# Swapping residues in a nanobody against a DUF167 family protein

Target, a DUF167 family protein from Pedomonas: MNAAAPRSEAGLRVSVRVTPKGGRDAITGASRDEAGQCRLTLKVSAPPAEGAANAAVVALIAKTFQVSKSRVSMLRGDTAREKLLLIEGDMKALEDRFAELERSSS

Starting nanobody, numbered sequentially along the chain: QVQLVETGGGLVQAGGSLRLSCAASGRTSSIEAMAWFRQAPGTEREFVALIWWDGDTNYADSVKGRFVISRDNDKNMAYLQMNSLKSEDTAIYYCGALTAGTVSYTRGSRLKVYWGQGTQVTVSS

In silico complex, binder last:
């Protein structure tokens, strides 16, 4: 990744559900749906449909997966409680991190 | 398996407009969304805008209200209309095609992204 963007790469697709009126911003649950898609539940103090809530979600996800915020893109659900994110990075590291979250939430 | 060609970049004065085009070819039936990303010197690539096959869109906060993404599914084209351009918009703009990963438990959360070679947009003061 030295001079130009790669012609293709993989990323982790994660569906998040944002709970309103949280205290501290936190991951509150992790699971996979029937199709195997990663799902997280989060709480953030900002309203989930607002731009501040989106920024808080991106920051929390970036911290959780140990990537820069620029590696987290909101693909769908900008104004909704259910949002679809793309996380770019080392796929093994990303998937291992999600598995840790799954274990902690069961 | 998906190839992307961007056109429409160039020099433009601040406050001006520019329209980027992206043509997709190859295995285009697997495309779920088309997107634009950009990379300025000394920064990481960042998301700009995305349009889903069904027409739903999303934008980075920095471009909301100024940029409009659109598509022509019959031609496998995506467009980015960039208005009220600022010097901060100077970057190489990359078209992306987002395709579904293989259906499996561990791989159902993967999204494969194909990229074009990029087109330079330069906004002068």

Every structure and outcome here was computed, and none was measured in a laboratory.

## p.Asn58Gln, p.Arg110Tyr and p.Leu111Phe

This variant scored far below the starting design. Originally, Asn58 in CDR2 hydrogen-bonded to target Met74's backbone, while in CDR3 Arg110 formed a salt bridge with target Glu95 and Leu111 lay against Arg13 and Leu86. The variant could not be placed reliably, leaving the cause unclear.

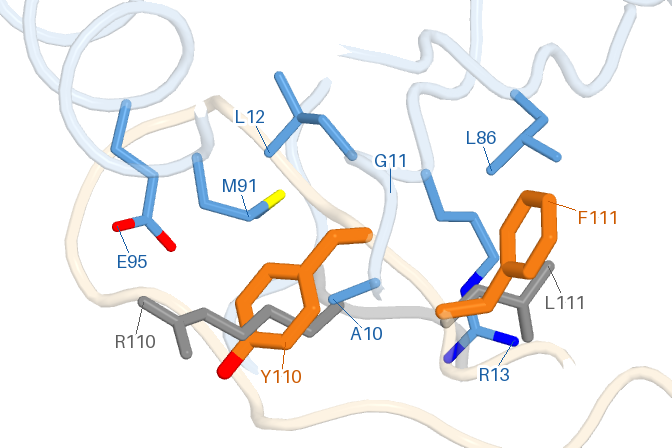
p.Leu111Phe and p.Arg110Tyr overlaid on the starting pose near target Arg13, Leu86 and Glu95, with old side chains gray, new ones orange and target residues blue. Each close-up shows one of several predicted models, with close polar atoms joined by dashes; the text follows the consensus of the predictions, so the two can differ.

## p.Leu50Tyr and p.Ser109Asn

Predicted affinity held about level, so the starting design remained the incumbent. Tyr50 in CDR2 kept leucine's contact with target Leu75 and added a hydrogen bond to Ser73. Asn109 in CDR3 gained one to target Gly36's backbone. New bonds may merely repay the cost of displacing water.

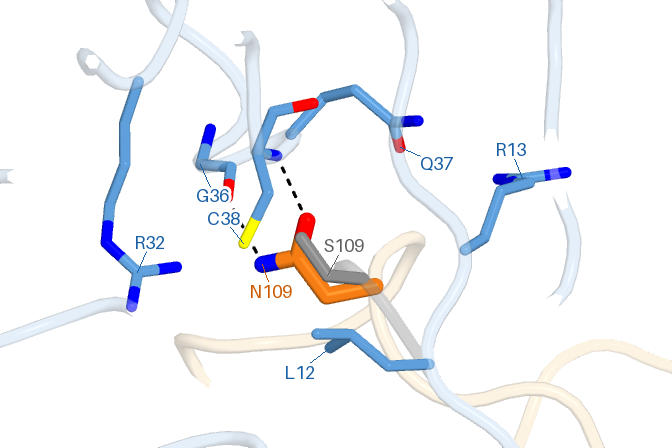
p.Ser109Asn beside target Arg13, Gly36, Gln37 and Cys38.

## p.Asn58Gln and p.Gly108Val

The pair was far inferior by the score. Glutamine lengthened the amide that met target Met74, and valine added bulk where CDR3 grazed target Gly36. No dependable complex emerged to explain the drop.

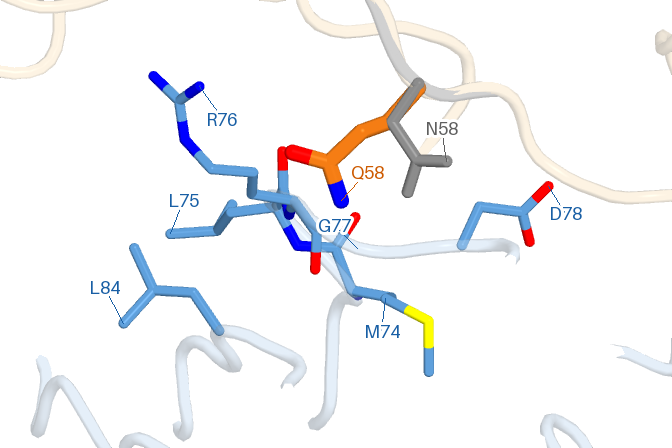
p.Asn58Gln overlaid on the incumbent's pose near target Met74, Leu75 and Asp78.

## p.Leu50Met and p.Arg110His

Predicted affinity fell sharply, and the pose was uncertain. Methionine put a more flexible chain beside target Leu75. Histidine, shorter than arginine and mostly neutral, was unlikely to preserve the salt bridge to target Glu95.

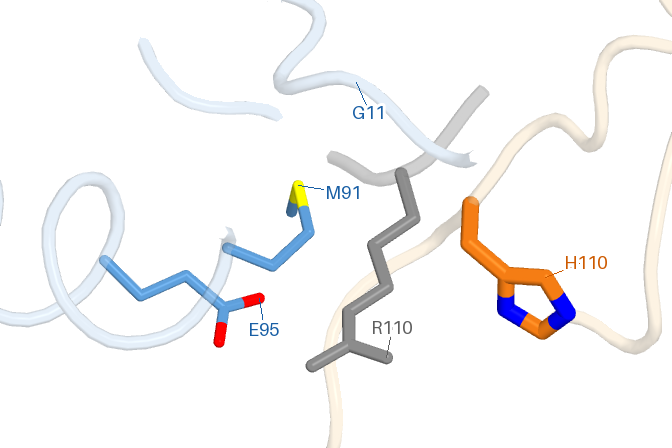
p.Arg110His overlaid on the incumbent's pose near target Met91 and Glu95.

## p.Asp54Asn, p.Ser109Arg and p.Tyr114Asn

These swaps were expected to hurt badly, and gave no trustworthy pose. CDR2 lost a charge that had paired with target Arg76. In CDR3, a long cation replaced the serine near target Arg13, and the ring against target Ser8 disappeared. Any could have contributed.

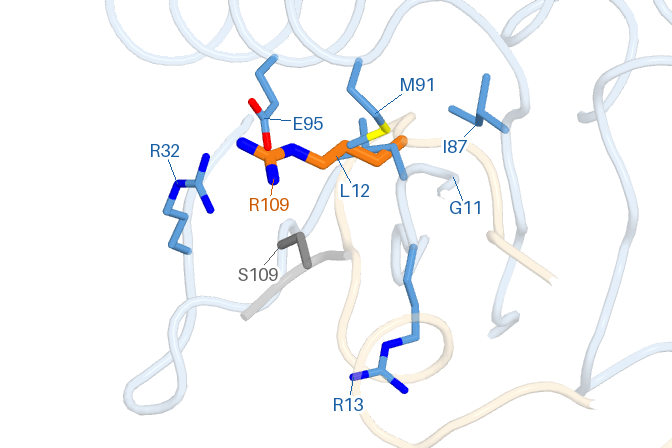
p.Ser109Arg overlaid on the incumbent's pose near target Arg13, Arg32 and Glu95.

## p.Ser109Gly and p.Tyr114Arg

The variant landed far below the incumbent, without a convincing placement. Ser109 had hydrogen-bonded to the backbones of target Arg13 and Cys38. Glycine lacks its hydroxyl and may have loosened the loop, though the new charge near target Ser8 was another suspect.

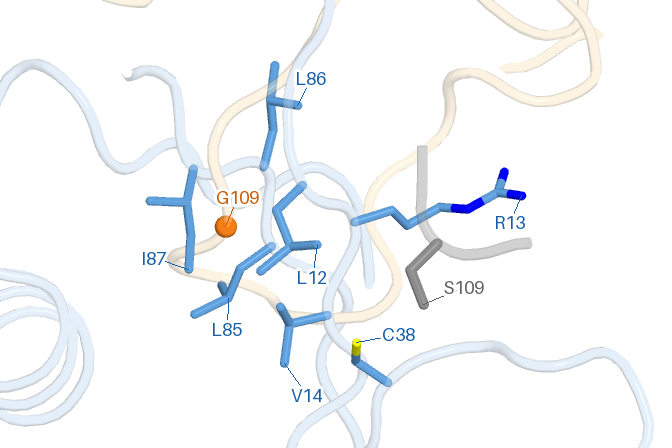
p.Ser109Gly overlaid on the incumbent's pose near target Arg13 and Cys38.

## p.Asn58His and p.Leu111Val

The score was essentially unchanged, and the incumbent stayed. His58 reproduced asparagine's hydrogen bond to target Met74. The shorter Val111 no longer reached target Leu86, but kept the backbone bond to Gly11, which may explain why it was tolerated.

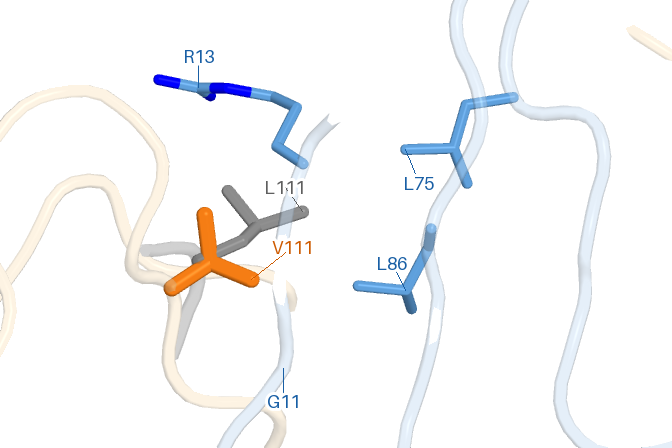
p.Leu111Val among target Gly11, Arg13, Leu75 and Leu86.

## p.Asp54Trp and p.Leu111Gln

Here predicted affinity dropped steeply, and no reliable pose was found. Tryptophan could not replace aspartate's salt bridge to target Arg76, and glutamine brought a polar amide to the greasy surface at Leu86. Both were plausible mismatches.

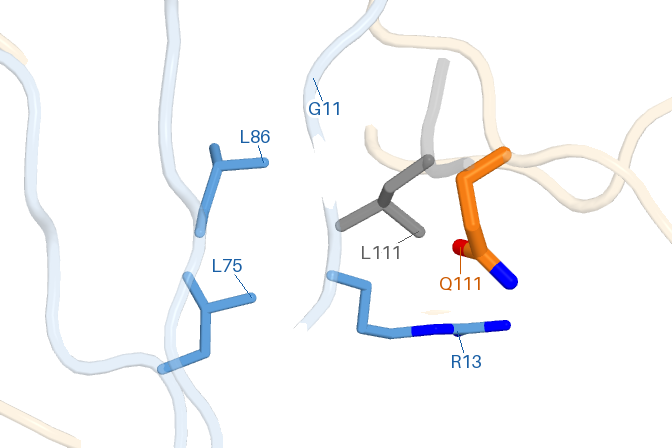
p.Leu111Gln overlaid on the incumbent's pose near target Arg13, Leu75 and Leu86.

## p.Arg110His and p.Lys112Leu

By the score, this variant was greatly inferior. It removed positive charges from CDR3, one paired with target Glu95 and one only brushing Ser8 and Glu9. Its placement was uncertain, and although His110 had now featured in repeated losses, it was never tested alone.

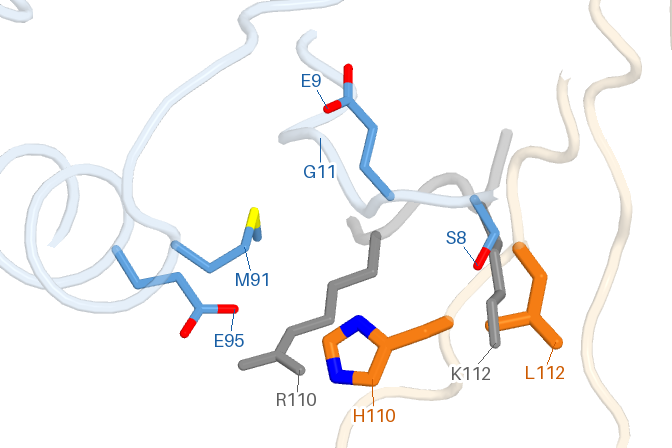
p.Arg110His and p.Lys112Leu overlaid on the incumbent's pose near target Ser8, Glu9 and Glu95.

## p.Arg110Tyr and p.Val113Ile

Predicted affinity rose, making this variant the incumbent. Tyr110 traded the salt bridge with target Glu95 for a hydrogen bond, stayed against Met91 and also reached Leu12, so a positive charge was dispensable here. Ile113 in CDR3 kept its backbone bond to target Glu9 and extended to Leu86. Better nonpolar burial by either swap could explain the gain.

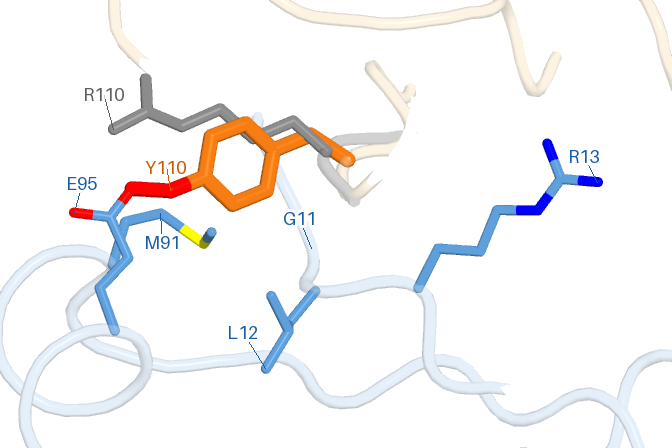
p.Arg110Tyr beside target Leu12, Met91 and Glu95.

## p.Ser109Leu, p.Tyr110Arg and p.Ile113Gln

This combination scored far below the new incumbent and could not be docked with confidence. It gave up Ser109's hydroxyl near target Arg32 and Cys38, the ring against Leu12, and the nonpolar partner for Leu86.

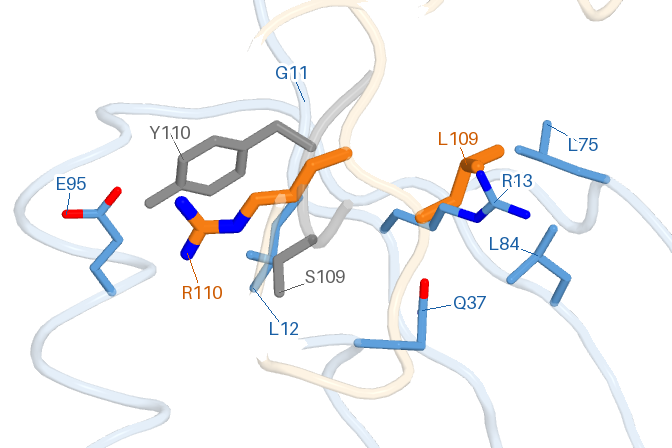
p.Ser109Leu and p.Tyr110Arg overlaid on the incumbent's pose near target Leu12, Arg13 and Glu95.

## p.Asn58Gln and p.Arg107Gly

Together these were expected to hurt considerably. Asn58 had still bonded to target Met74, whereas Arg107 in CDR3 only skimmed target Ala35. With no credible pose, the contacts offered no explanation.

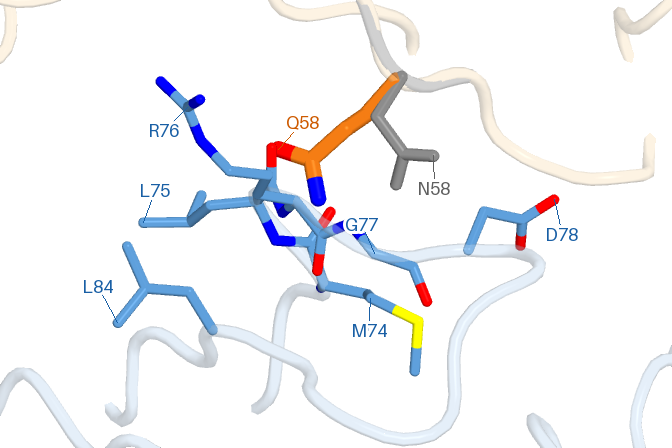
p.Asn58Gln overlaid on the incumbent's pose near target Met74, Gly77 and Asp78.

## p.Asn58Gln, p.Arg107Gly, p.Leu111Phe and p.Tyr114Leu

This variant was far superior by the score and became the incumbent. Phe111 kept leucine's contacts and added target Leu75 and Leu84, its broad ring suiting that hydrophobic patch. The longer Gln58 exchanged the bond to target Met74 for bonds to Gly77's backbone and to Asp78. Gly107 made little contact, and Leu114 still met target Ser8.

The previous variant differed only at binder positions 111 and 114, so one or both of those swaps turned the result around. Yet Gln58 and Phe111 had also shared an earlier heavy loss, suggesting that their value depended on the surrounding sequence.

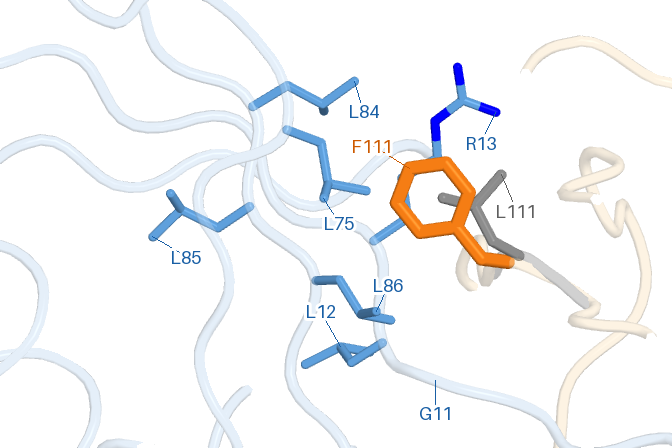
p.Leu111Phe against target Arg13, Leu75, Leu84 and Leu86.

## p.Glu32Arg and p.Lys112Ser

A large fall in predicted affinity followed, with no settled pose. Binder Glu32 in CDR1 had formed a salt bridge with target Arg13, so reversing its charge probably introduced repulsion. The peripheral Lys112 seemed a less likely cause.

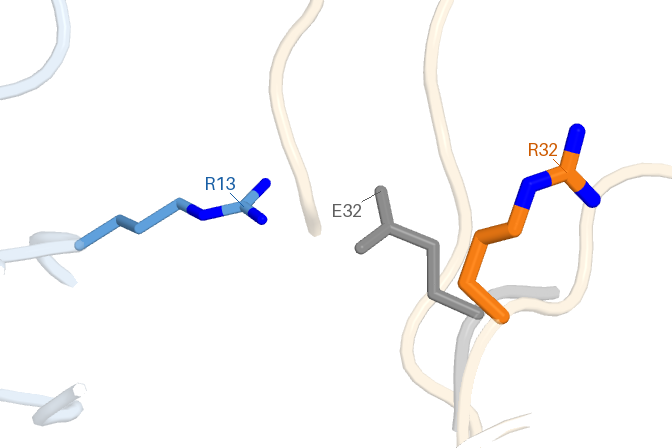
p.Glu32Arg overlaid on the incumbent's pose near target Arg13.

## p.Tyr105His and p.Leu114Ile

The variant scored below the incumbent. Tyr105 in CDR3 had come to rest against target Lys92 and Glu95, but histidine only grazed Glu95. Ile114, branched closer to the backbone, lost leucine's contact with target Ser8, and binder Gln58 lost a bond to Asp78. These losses may have added up.

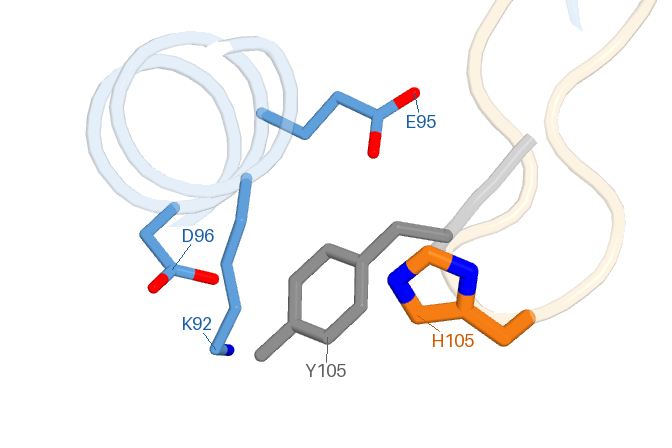
p.Tyr105His near target Lys92, Glu95 and Asp96.

## p.Asp56Trp and p.Tyr110Val

Predicted affinity fell a long way. Trp56 in CDR2 touched target Arg76 but lacked aspartate's salt bridge, and Val110 hardly reached Ala10 and Met91, where tyrosine had nestled. Lost charge pairing and lost packing probably both mattered.

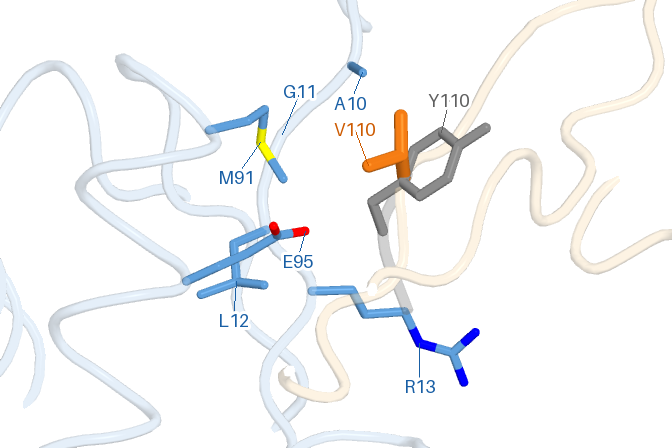
p.Tyr110Val near target Ala10, Gly11 and Met91.

## p.Tyr105Phe, p.Phe111Tyr and p.Ile113Glu

This set was markedly inferior by the score and had no believable pose. Position 105 lost its hydroxyl, position 111 gained one among the target's leucines, and Glu113 brought negative charge near target Leu86 and Glu9. Burying those polar groups could have been costly.

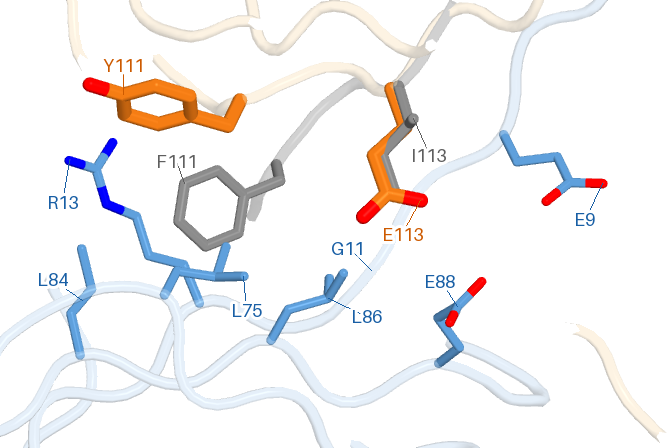
p.Phe111Tyr and p.Ile113Glu overlaid on the incumbent's pose near target Glu9, Leu75, Leu84 and Leu86.

## p.Trp53Arg, p.Tyr105Ser and p.Gly108Val

These swaps were expected to help, and the variant took over as incumbent. Position 53 in CDR2 made no lasting contact before or after. Ser105 let go of target Lys92 and Glu95, while Val108, previously part of a losing pair, settled against Glu95. Binder Thr106 and Ser109 gained backbone bonds to target Arg32 and Gly36, respectively, hinting at a better-seated loop.

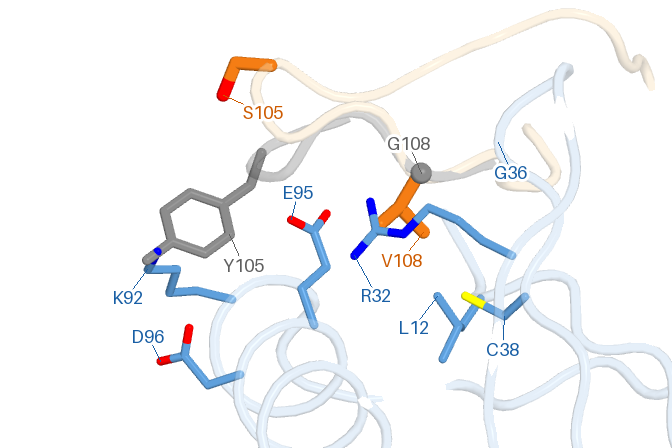
p.Gly108Val and p.Tyr105Ser near target Arg32, Gly36 and Glu95.

## p.Gln58Asn, p.Thr99Val, p.Thr102Gly and p.Phe111Val

Predicted affinity fell, and the incumbent stood. Asn58 returned to target Met74, abandoning the bonds along Arg76 to Asp78. Val111, tolerated earlier in place of leucine, lost the ring's contacts with target Leu75, Leu84 and Leu86. CDR3 positions 99 and 102 had no persistent contacts either way, so the shortening at 58 and 111 seemed the likelier cause.

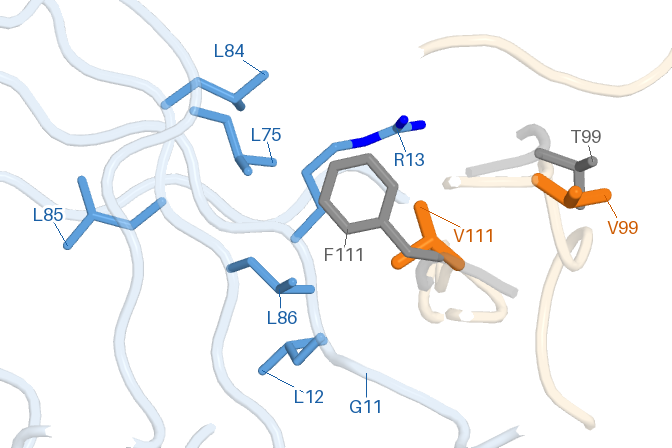
p.Phe111Val and p.Thr99Val, shown with target Arg13, Leu75, Leu84 and Leu86.

## The resulting design

The best design carried p.Trp53Arg, p.Asn58Gln, p.Tyr105Ser, p.Arg107Gly, p.Gly108Val, p.Arg110Tyr, p.Leu111Phe, p.Val113Ile and p.Tyr114Leu. It scored far above the start, with a confidently predicted interface.

Its sequence: QVQLVETGGGLVQAGGSLRLSCAASGRTSSIEAMAWFRQAPGTEREFVALIWRDGDTQYADSVKGRFVISRDNDKNMAYLQMNSLKSEDTAIYYCGALTAGTVSSTGVSYFKILWGQGTQVTVSS

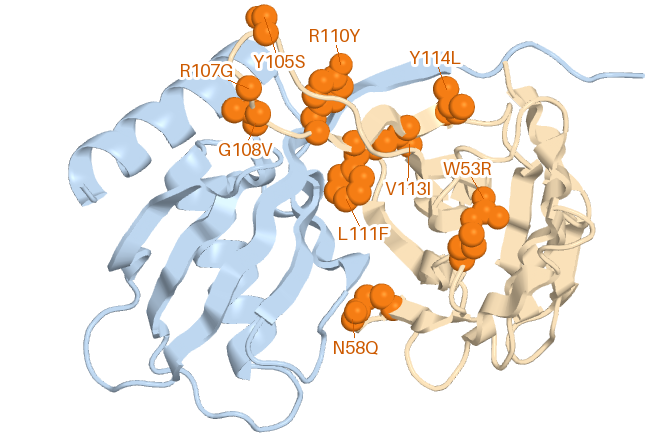
The final complex, with the target pale blue, the binder pale orange and side chains that differ from the start as orange spheres.

## What the predictions favored

The predictions favored backbone pairing of binder residues 111, 113 and 115 with target Gly11, Glu9 and Arg7. Alongside it, nonpolar Phe47, Leu50, Trp52, Phe111 and Ile113 covered the target's Leu75, Leu84 and Leu86, and the ring of Tyr110 met target Met91.

Around that core, they favored acids at binder positions 32, 54 and 56, facing target Arg13 and Arg76, and a glutamine at 58 long enough to bond with target Gly77 and Asp78. Position 109 accepted a small polar residue, serine or asparagine.

Variants that removed those acids, put polar groups at 111 or 113, or placed histidine or valine at 110 all scored far lower. Because swaps always came in groups, and several appeared in both gains and losses, these preferences are best applied together and checked again in each new sequence.